A protein surface that mixes positive charge with exposed greasy side chains poses an awkward chemical problem. Arginine and lysine are comfortable in water, so a binder that covers them generally has to offer polar partners in return, while nearby aromatic and aliphatic groups call for a close nonpolar fit. The site considered here is such a mixture, spread over the helices, strands and loops of an AlpA family transcriptional regulator from Tamilnaduibacter salinus.

The target sequence is: MLKETNTSPHDQTETFLRRHEVEKLTGLGRSTIYLWMRQGHFPRPFKIGPRAVAWKRSSIQAWMDQRGGAA

The binder is a nanobody, which starts as: QVQLVESGGGLVQSGDSLRLSCTASGRTFGIDIMGWYRQAPGKRRELVADIFKGGEIFYADSVKGRFTISRDNTKDTVYLQMNSLKPEDTAVYYCNAFDDTYFEDYWGKGTQVTVSS

Here is the predicted structure of the unmutated complex.
């Protein structure tokens, strides 16, 4: 049984989010993002350059979906 | 590029206090978070306390009210004051520094803390 989120076609396009965009999308502050990553409770970013990291939007969405389901 | 030197571990009795310190050297300008992890025999390493450059602090529930983390940014040094120690606090304590410019963690070699009953 395939369990799909009920998302529109635009959500099938992967995008990379910088930290400030993750903050806006999730409502989390910088320190909470870093702390929760260090605790294993938030997705880790990947490097897009030597001084730049980004998150996949799909990873952030999955995290948000899990919290909505768990709440 | 960053070296961490820990000190202050040892053997103490239940109820005693101990103070750990850790000094970072090298390319330290990008270090945002310094903190302490611990690993007891047969257990996974766990976060004990973090302190951000701006002063925000986190404690694991198991140490709240007993441990105090502090940081001297001018010396790139973090301290962990451990009060009311319990046998359950027995572990190797590792200093950690996180550089958010390069998104890299650095680790000390660890210092043994043993709390006898």
């Amino acid at each position: 049984m395939l369990k799909e989120t009920n998302t529109s076609p635009h959500d099938q396009t992967e995008t990379f989010l910088r930290r400030h965009e993750v903050e806006k999308l999730t409502g989390l502050g910088r320190s909470t993002i870093y702390l929760w990553m260090r605790q294993g409770h938030f997705p880790r970013p990947f490097k897009i350059g030597p001084r730049a990291v980004a998150w996949k939007r799909s990873s952030i969405q999955a995290w948000m979906d899990q919290r909505g389901g768990a709440a | 590029q960053v070296q961490l030197v820990e000190s202050g571990g040892g053997l103490v009795q239940s109820g005693d206090s101990l103070r750990l310190s850790c000094t970072a050297s090298g390319r330290t300008f990008g270090i945002d978070i310094m903190g302490w992890y611990r690993q007891a025999p047969g257990k996974r390493r766990e976060l004990v306390a973090d302190i951000f450059k701006g002063g925000e602090i986190f404690y694991a529930d198991s140490v709240k009210g007993r441990f105090t983390i502090s940081r001297d940014n001018t010396k790139d040094t973090v301290y962990l004051q451990m009060n009311s120690l319990k046998p359950e606090d027995t572990a190797v304590y590792y200093c950690n520094a996180f550089d958010d410019t390069y998104f890299e963690d650095y680790w000390g070699k660890g210092t043994q803390v043993t709390v006898s009953s």

Residues are numbered sequentially along each chain, not by an antibody scheme. Every structure and every verdict below comes from computation, and no affinity has been measured. Each round changes the binder and compares the result with the parent sequence, meaning the best design up to that point.

After F52A+F103V, does the binder bind the target more or less avidly? Less avidly, the prediction says. In the parent sequence, Phe52 in CDR2 rests on target Ser31, and Phe103 in CDR3 lies across target Tyr34, Met37, Pro45 and Val53. The variant has no reliable modelled placement. Both changes remove a ring and probably leave space unfilled, but their shares of the loss cannot be separated.

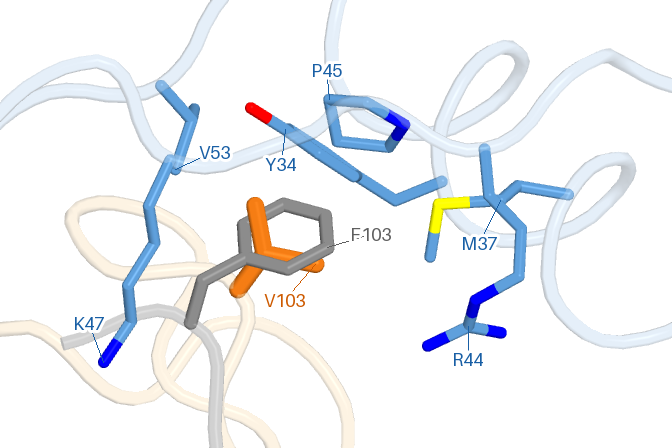
F103V near target Tyr34, Met37, Pro45 and Val53, with the old side chain gray, the new one orange and target residues blue. Dashes in these pictures mark polar contacts in a single prediction; only those that persist from model to model count as bonds in the text.

Is the T101N variant predicted to be the better binder here? No, it is predicted to be comparable. The binder's Thr101, in CDR3, only grazes target Arg51, and asparagine does the same. Exchanging small polar groups at the margin seems to matter little, and the parent sequence stays.

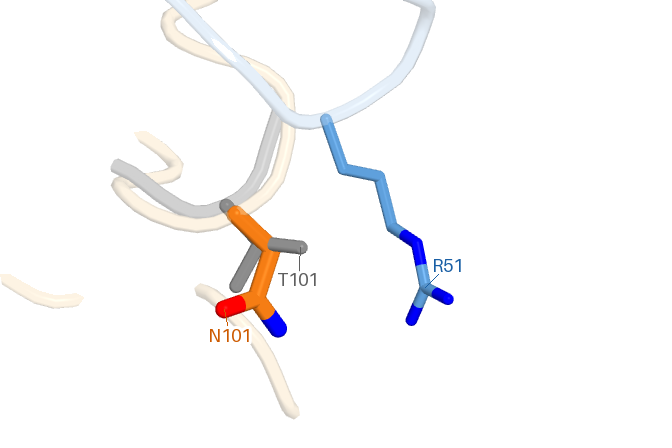
T101N beside target Arg51.

For D100F+F103N, which way does binding to the target move? Downward: predicted binding deteriorates sharply. The binder's Asp100, in CDR3, forms a salt bridge with target Arg30 and leans on target Tyr34. Phenylalanine cannot supply that charge, while asparagine at 103 offers a small polar group to a nonpolar patch. Either mismatch could explain why no trustworthy complex emerges.

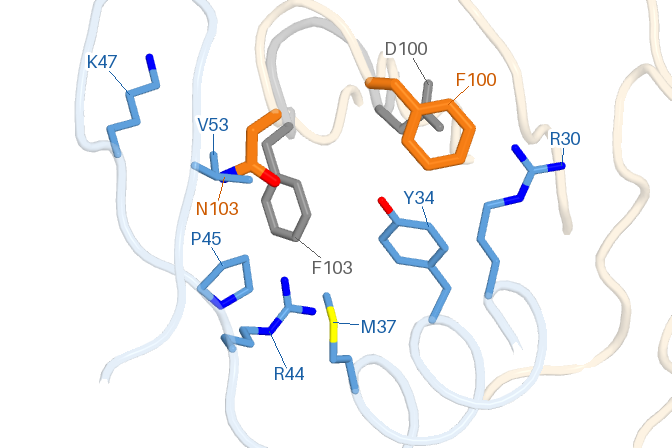
D100F+F103N among target Arg30, Tyr34, Met37, Pro45 and Val53.

Does F52V+F58W make the binder hold on more or less avidly? More avidly, by prediction. Both positions are in CDR2. Phe52 touched target Ser31, whereas valine settles against target Leu35. Phe58 lay on target Leu35 and Gln39, whereas tryptophan concentrates on Gln39 and adds a hydrogen bond, something its ring NH allows and phenylalanine cannot offer.

Elsewhere, binder Ile33 and Asp50 now reach target Leu35, and the binder's framework Leu47 meets target Arg38. The region appears to fit more closely, though neither change can take sole credit. This variant becomes the parent sequence.

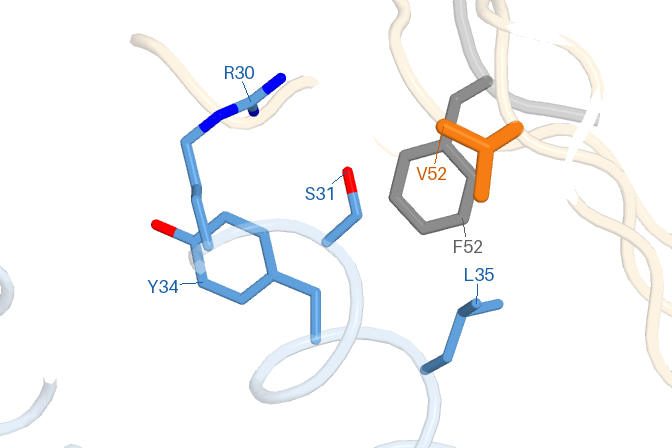
F52V near target Ser31, Tyr34 and Leu35.

Is F98L predicted to give a better binder? No, a far worse one. The binder's Phe98, in CDR3, packs against target Tyr34, but leucine merely brushes that residue and target Arg38. Since this change comes alone, it suggests that being hydrophobic is not enough here and that the broad, flat ring matters.

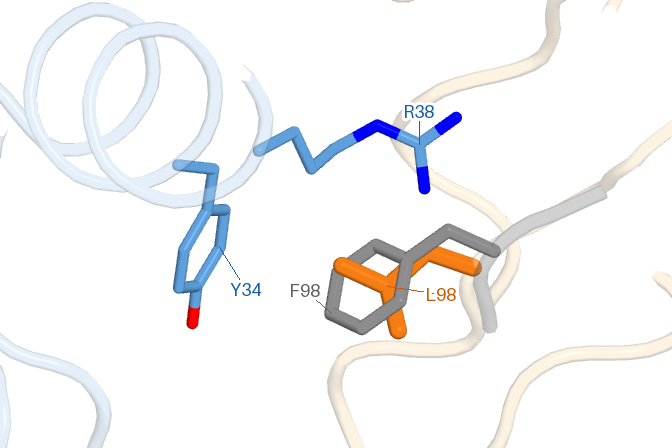
F98L beside target Tyr34 and Arg38.

With G35L+D105T, what is the direction of any change in binding? Steeply downward in the prediction, with no dependable docked arrangement. Binder Gly35 in CDR1 sits just within reach of target Arg38, and Asp105 in CDR3 forms a salt bridge with the same arginine. Leucine may crowd it, and threonine removes a countercharge, so both changes are suspects.

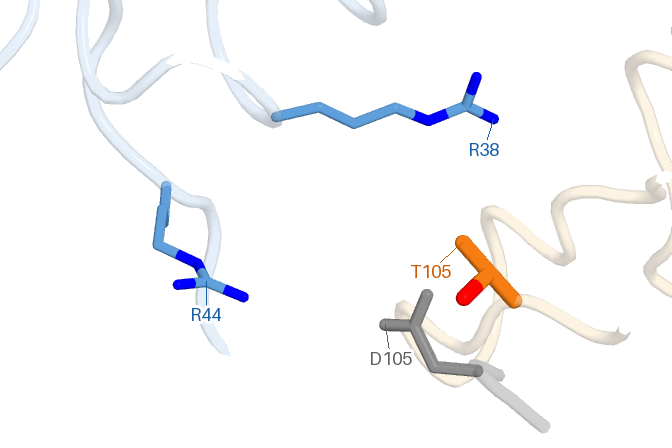
D105T with target Arg38 and Arg44.

After F103W, is binding more or less avid? More avid, the model suggests. Tryptophan keeps the contacts that phenylalanine made with target Tyr34, Met37, Pro45 and Val53, and extends to target Trp55. The larger ring system apparently fills this nonpolar patch more completely. Binder Asp32 also gains packing on target Tyr34, and binder Asp50 on target Arg38, while binder Ile33 slips off target Leu35. The change joins the parent sequence.

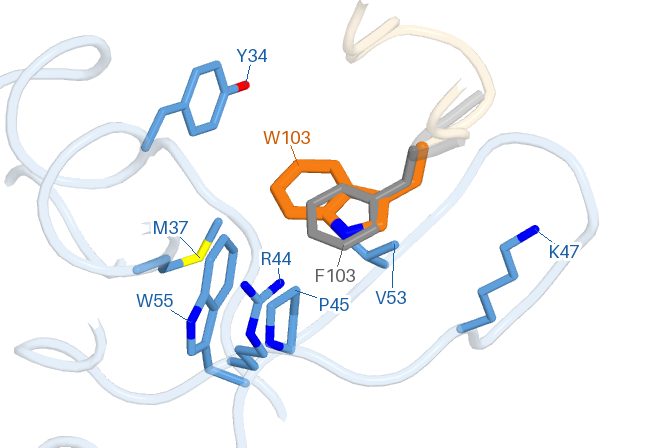
F103W among target Tyr34, Met37, Pro45, Val53 and Trp55.

Is the D100W variant expected to be the better binder? No, it is expected to be much worse, and its position on the target is uncertain. In the parent sequence, Asp100 pairs with target Arg30 and both touches and hydrogen-bonds to target Tyr34. Tryptophan gives up the charge and adds considerable bulk, either of which could spoil a spot suited to a small acid.

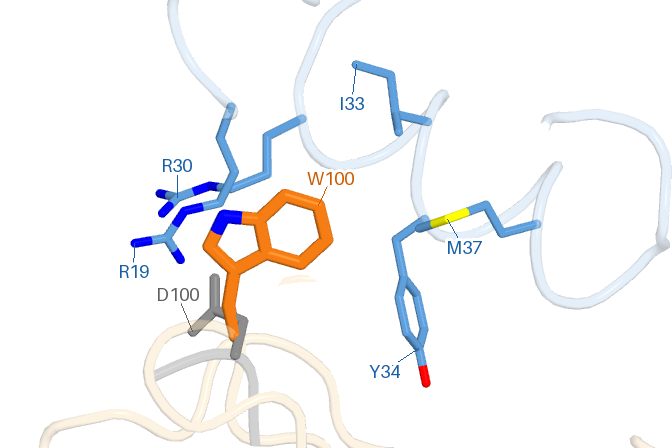
D100W near target Arg19, Arg30 and Tyr34.

For G30S+Y102W, in which direction does binding shift? In neither, as far as the prediction can tell. Binder position 30, in CDR1, makes no lasting contact as glycine or serine. In CDR3, Tyr102 rests on target Arg51, and tryptophan keeps this while adding packing on target Pro50 and a backbone hydrogen bond to target Lys47. The extra contacts bring no evident benefit, and the pair is set aside.

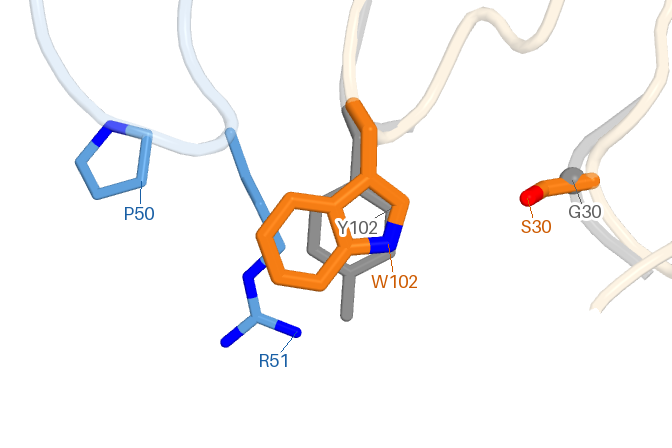
G30S+Y102W, with target Pro50 and Arg51.

Following I33L+D50A, does the binder grip more or less avidly? Far less avidly, in the model. Binder Ile33 in CDR1 lies on target Tyr34 and Arg38, and leucine trades Tyr34 for target Leu35. Binder Asp50 in CDR2 forms a salt bridge with target Arg38 and packs on it and Leu35, whereas alanine scarcely reaches Leu35.

Binder Asn96 also loses its hydrogen bond to that arginine, although binder Phe98 now lies against it. Covering a charge while withdrawing its polar partners is a plausible cause, but the leucine may contribute too.

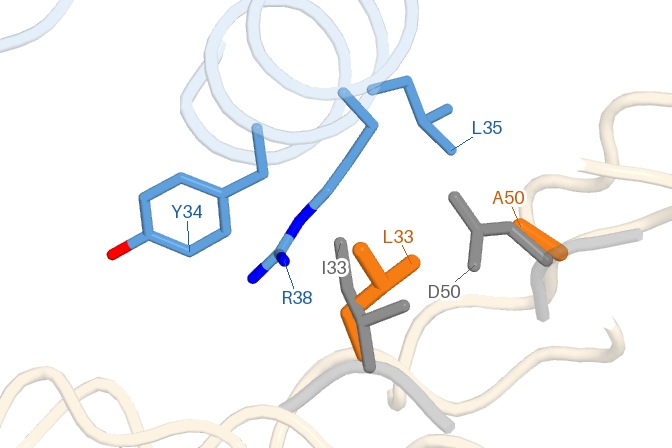
I33L+D50A beside target Tyr34, Leu35 and Arg38.

Is F98Y+W103Y predicted to improve on the parent sequence? No, it is predicted to be far worse, with no convincing complex. Binder Phe98 and Trp103 both press on target Tyr34, and Trp103 covers the adjoining nonpolar patch. Tyrosine keeps each position aromatic but brings a hydroxyl that may be hard to bury, and at 103 it is also smaller. Which change costs more is unresolved.

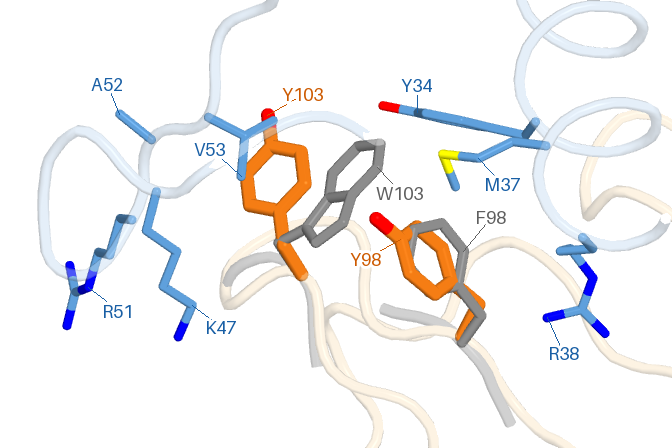
F98Y+W103Y near target Tyr34, Met37, Arg38 and Val53.

Where does D32N+F98L send binding to the target? Far downward by prediction, and the binder cannot be placed with assurance. Its Asp32, in CDR1, forms a salt bridge with target Arg30 and touches target Tyr34, and asparagine is similar in shape but uncharged. However, F98L was already very damaging alone, presumably through lost packing on Tyr34, so this round says little about position 32.

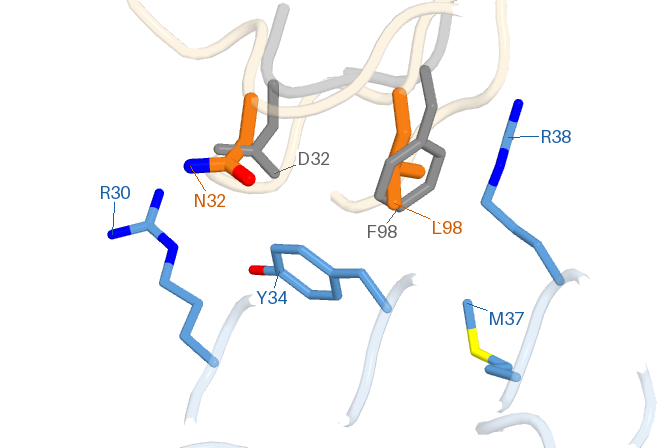
D32N+F98L with target Arg30, Tyr34 and Arg38.

After Y102W alone, does the binder bind more or less avidly? Apparently neither, as modelled binding looks unchanged. Tryptophan again preserves tyrosine's contact with target Arg51 and adds target Pro50 and the backbone hydrogen bond to target Lys47. More contacts need not mean a better design, perhaps because this edge of the site remains exposed to water. Tyrosine stays.

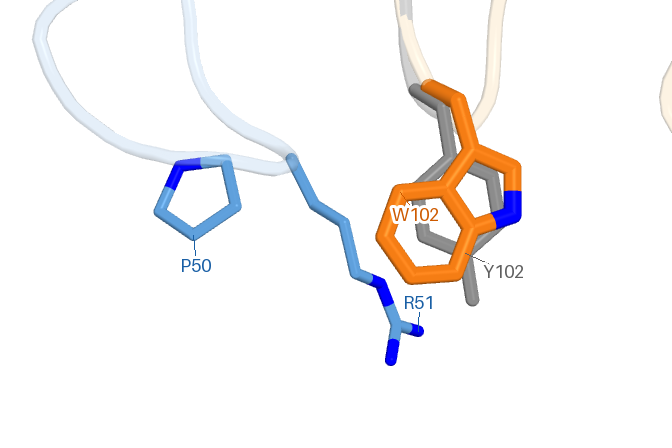
Y102W beside target Pro50 and Arg51.

Is the V52W+N96Y variant the better binder in the prediction? No, it is much worse, and no credible binding arrangement is found. Binder Val52 fits against target Ser31 and Leu35, and Asn96 in CDR3 hydrogen-bonds to target Arg38. Putting large rings at both positions may overcrowd the interface and break that bond, though neither change is tested alone.

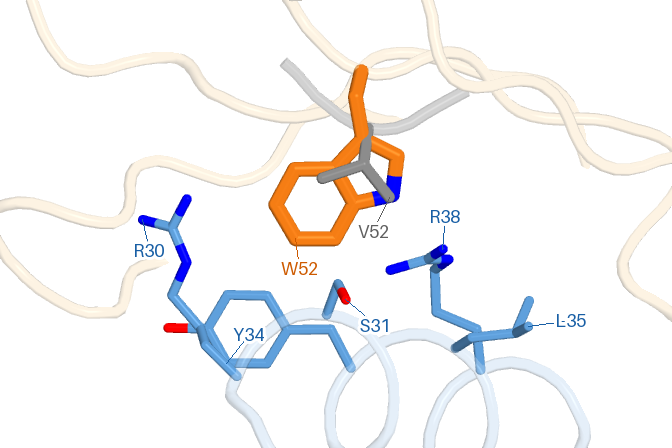
V52W near target Ser31, Tyr34, Leu35 and Arg38.

For G30S+D32E, which way does binding go? Upward: predicted binding improves. Binder Ser30, like the glycine before it, has no persistent contact. Binder Glu32 retains aspartate's salt bridge to target Arg30 and its packing on target Tyr34, so the contacts do not explain the gain. Glutamate's extra reach might ease the pairing, or serine might steady the loop. Both changes pass into the parent sequence.

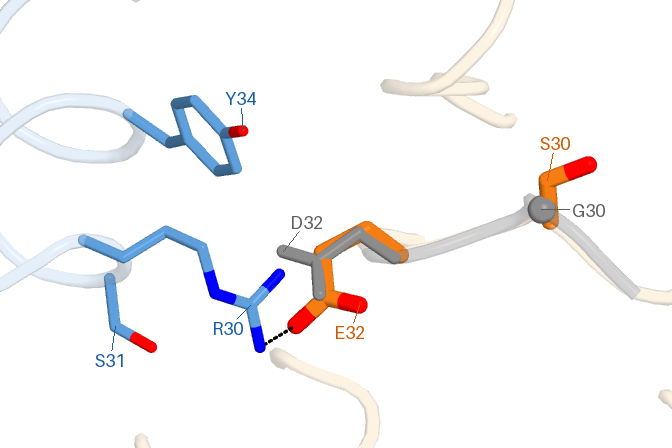
G30S+D32E, with target Arg30, Ser31 and Tyr34.

After W58F+D100K, is the target bound more or less avidly? Much less avidly, according to the model. Binder Phe58 still touches target Gln39 but lacks tryptophan's hydrogen bond, and binder Leu47 leaves target Arg38. Lysine at 100 still packs on target Tyr34, yet loses the hydrogen bond to it and puts a positive charge beside target Arg30. Repulsion replacing a salt bridge is a likely factor, though position 58 may share the blame.

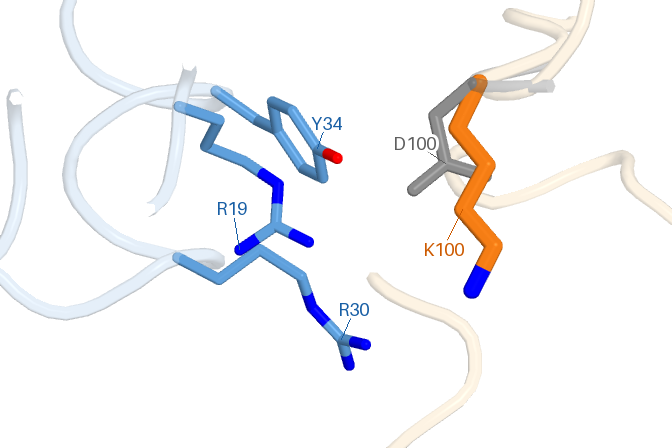
D100K near target Arg19, Arg30 and Tyr34.

Is F98P+Y102L predicted to be the better binder? No, it is predicted to be far worse. Proline at 98 contacts target Arg38 instead of Tyr34. Leucine at 102 abandons target Lys47 and Arg51 for target Tyr34, Met37, Pro45 and Trp55, which suggests that CDR3 has rearranged.

Binder Asp99 gains a salt bridge to target Arg51 and binder Ile33 regains target Leu35. But binder Glu32 and Asp100 stop packing on target Tyr34, and Asp100's hydrogen bond to it becomes a backbone one. The new contacts seem not to repay the disruption around that tyrosine.

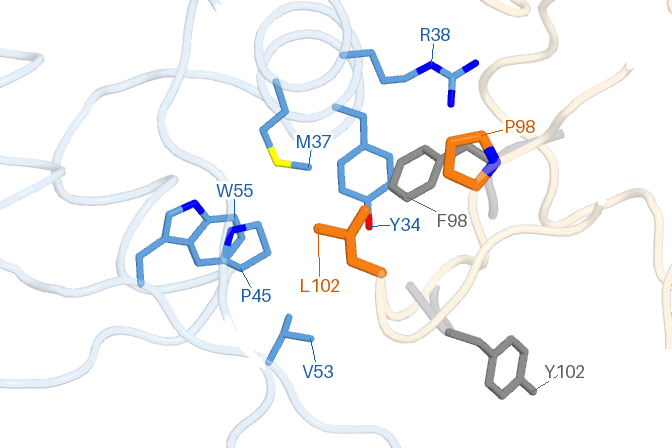
F98P+Y102L among target Tyr34, Met37, Arg38, Pro45 and Trp55, with the old binder laid onto the new pose.

With D100R+W103F, what is the direction of any change in binding? Strongly downward, the prediction indicates. Arginine at 100 still touches target Tyr34 but sets like charge against target Arg30, and phenylalanine at 103 no longer reaches target Trp55. Binder Leu47 and Asp50 lose packing on target Arg38, while binder Ile33 picks up target Leu35. Phenylalanine was the weaker option at 103 earlier, and the charge reversal probably adds to the cost.

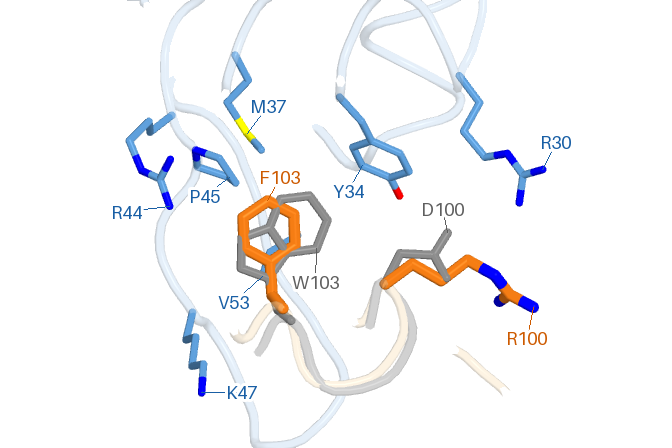
D100R+W103F with target Arg30, Tyr34, Met37, Pro45 and Val53.

The best design overall carries G30S+D32E+F52V+F58W+F103W. It is predicted to bind far better than the starting nanobody, and its interface is modelled with confidence.

Its sequence is: QVQLVESGGGLVQSGDSLRLSCTASGRTFSIEIMGWYRQAPGKRRELVADIVKGGEIWYADSVKGRFTISRDNTKDTVYLQMNSLKPEDTAVYYCNAFDDTYWEDYWGKGTQVTVSS

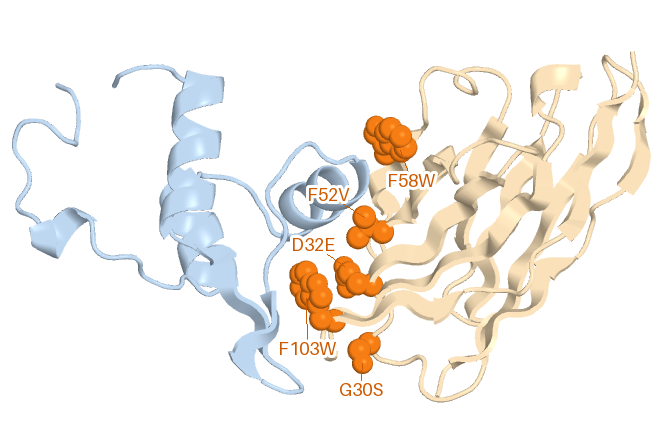
The final complex, with the target pale blue, the binder pale orange and side chains that differ from the start as orange spheres.

What, then, does this target want? The predictions favor acidic and polar partners for its helical arginines: binder Glu32 and Asp100 for target Arg30, and binder Asp50, Asp105 and Asn96 for target Arg38. They also favor well-fitted nonpolar surfaces around target Tyr34, with binder Ile33 and Phe98 against it and Trp103 spanning the patch that runs through target Met37, Pro45, Val53 and Trp55. In CDR2, the favored pairing is a compact Val52 on target Ser31 and Leu35 with Trp58 hydrogen-bonding to target Gln39. Binder positions 101 and 102 tolerate the conservative changes tried.

The predictions argue against positive or bulky side chains at binder position 100, against giving up the phenylalanine at 98, and against shrinking 103. They also discourage removing the partners of target Arg38 or adding bulk at binder positions 35, 52 and 96, though that advice rests on paired changes and is less certain.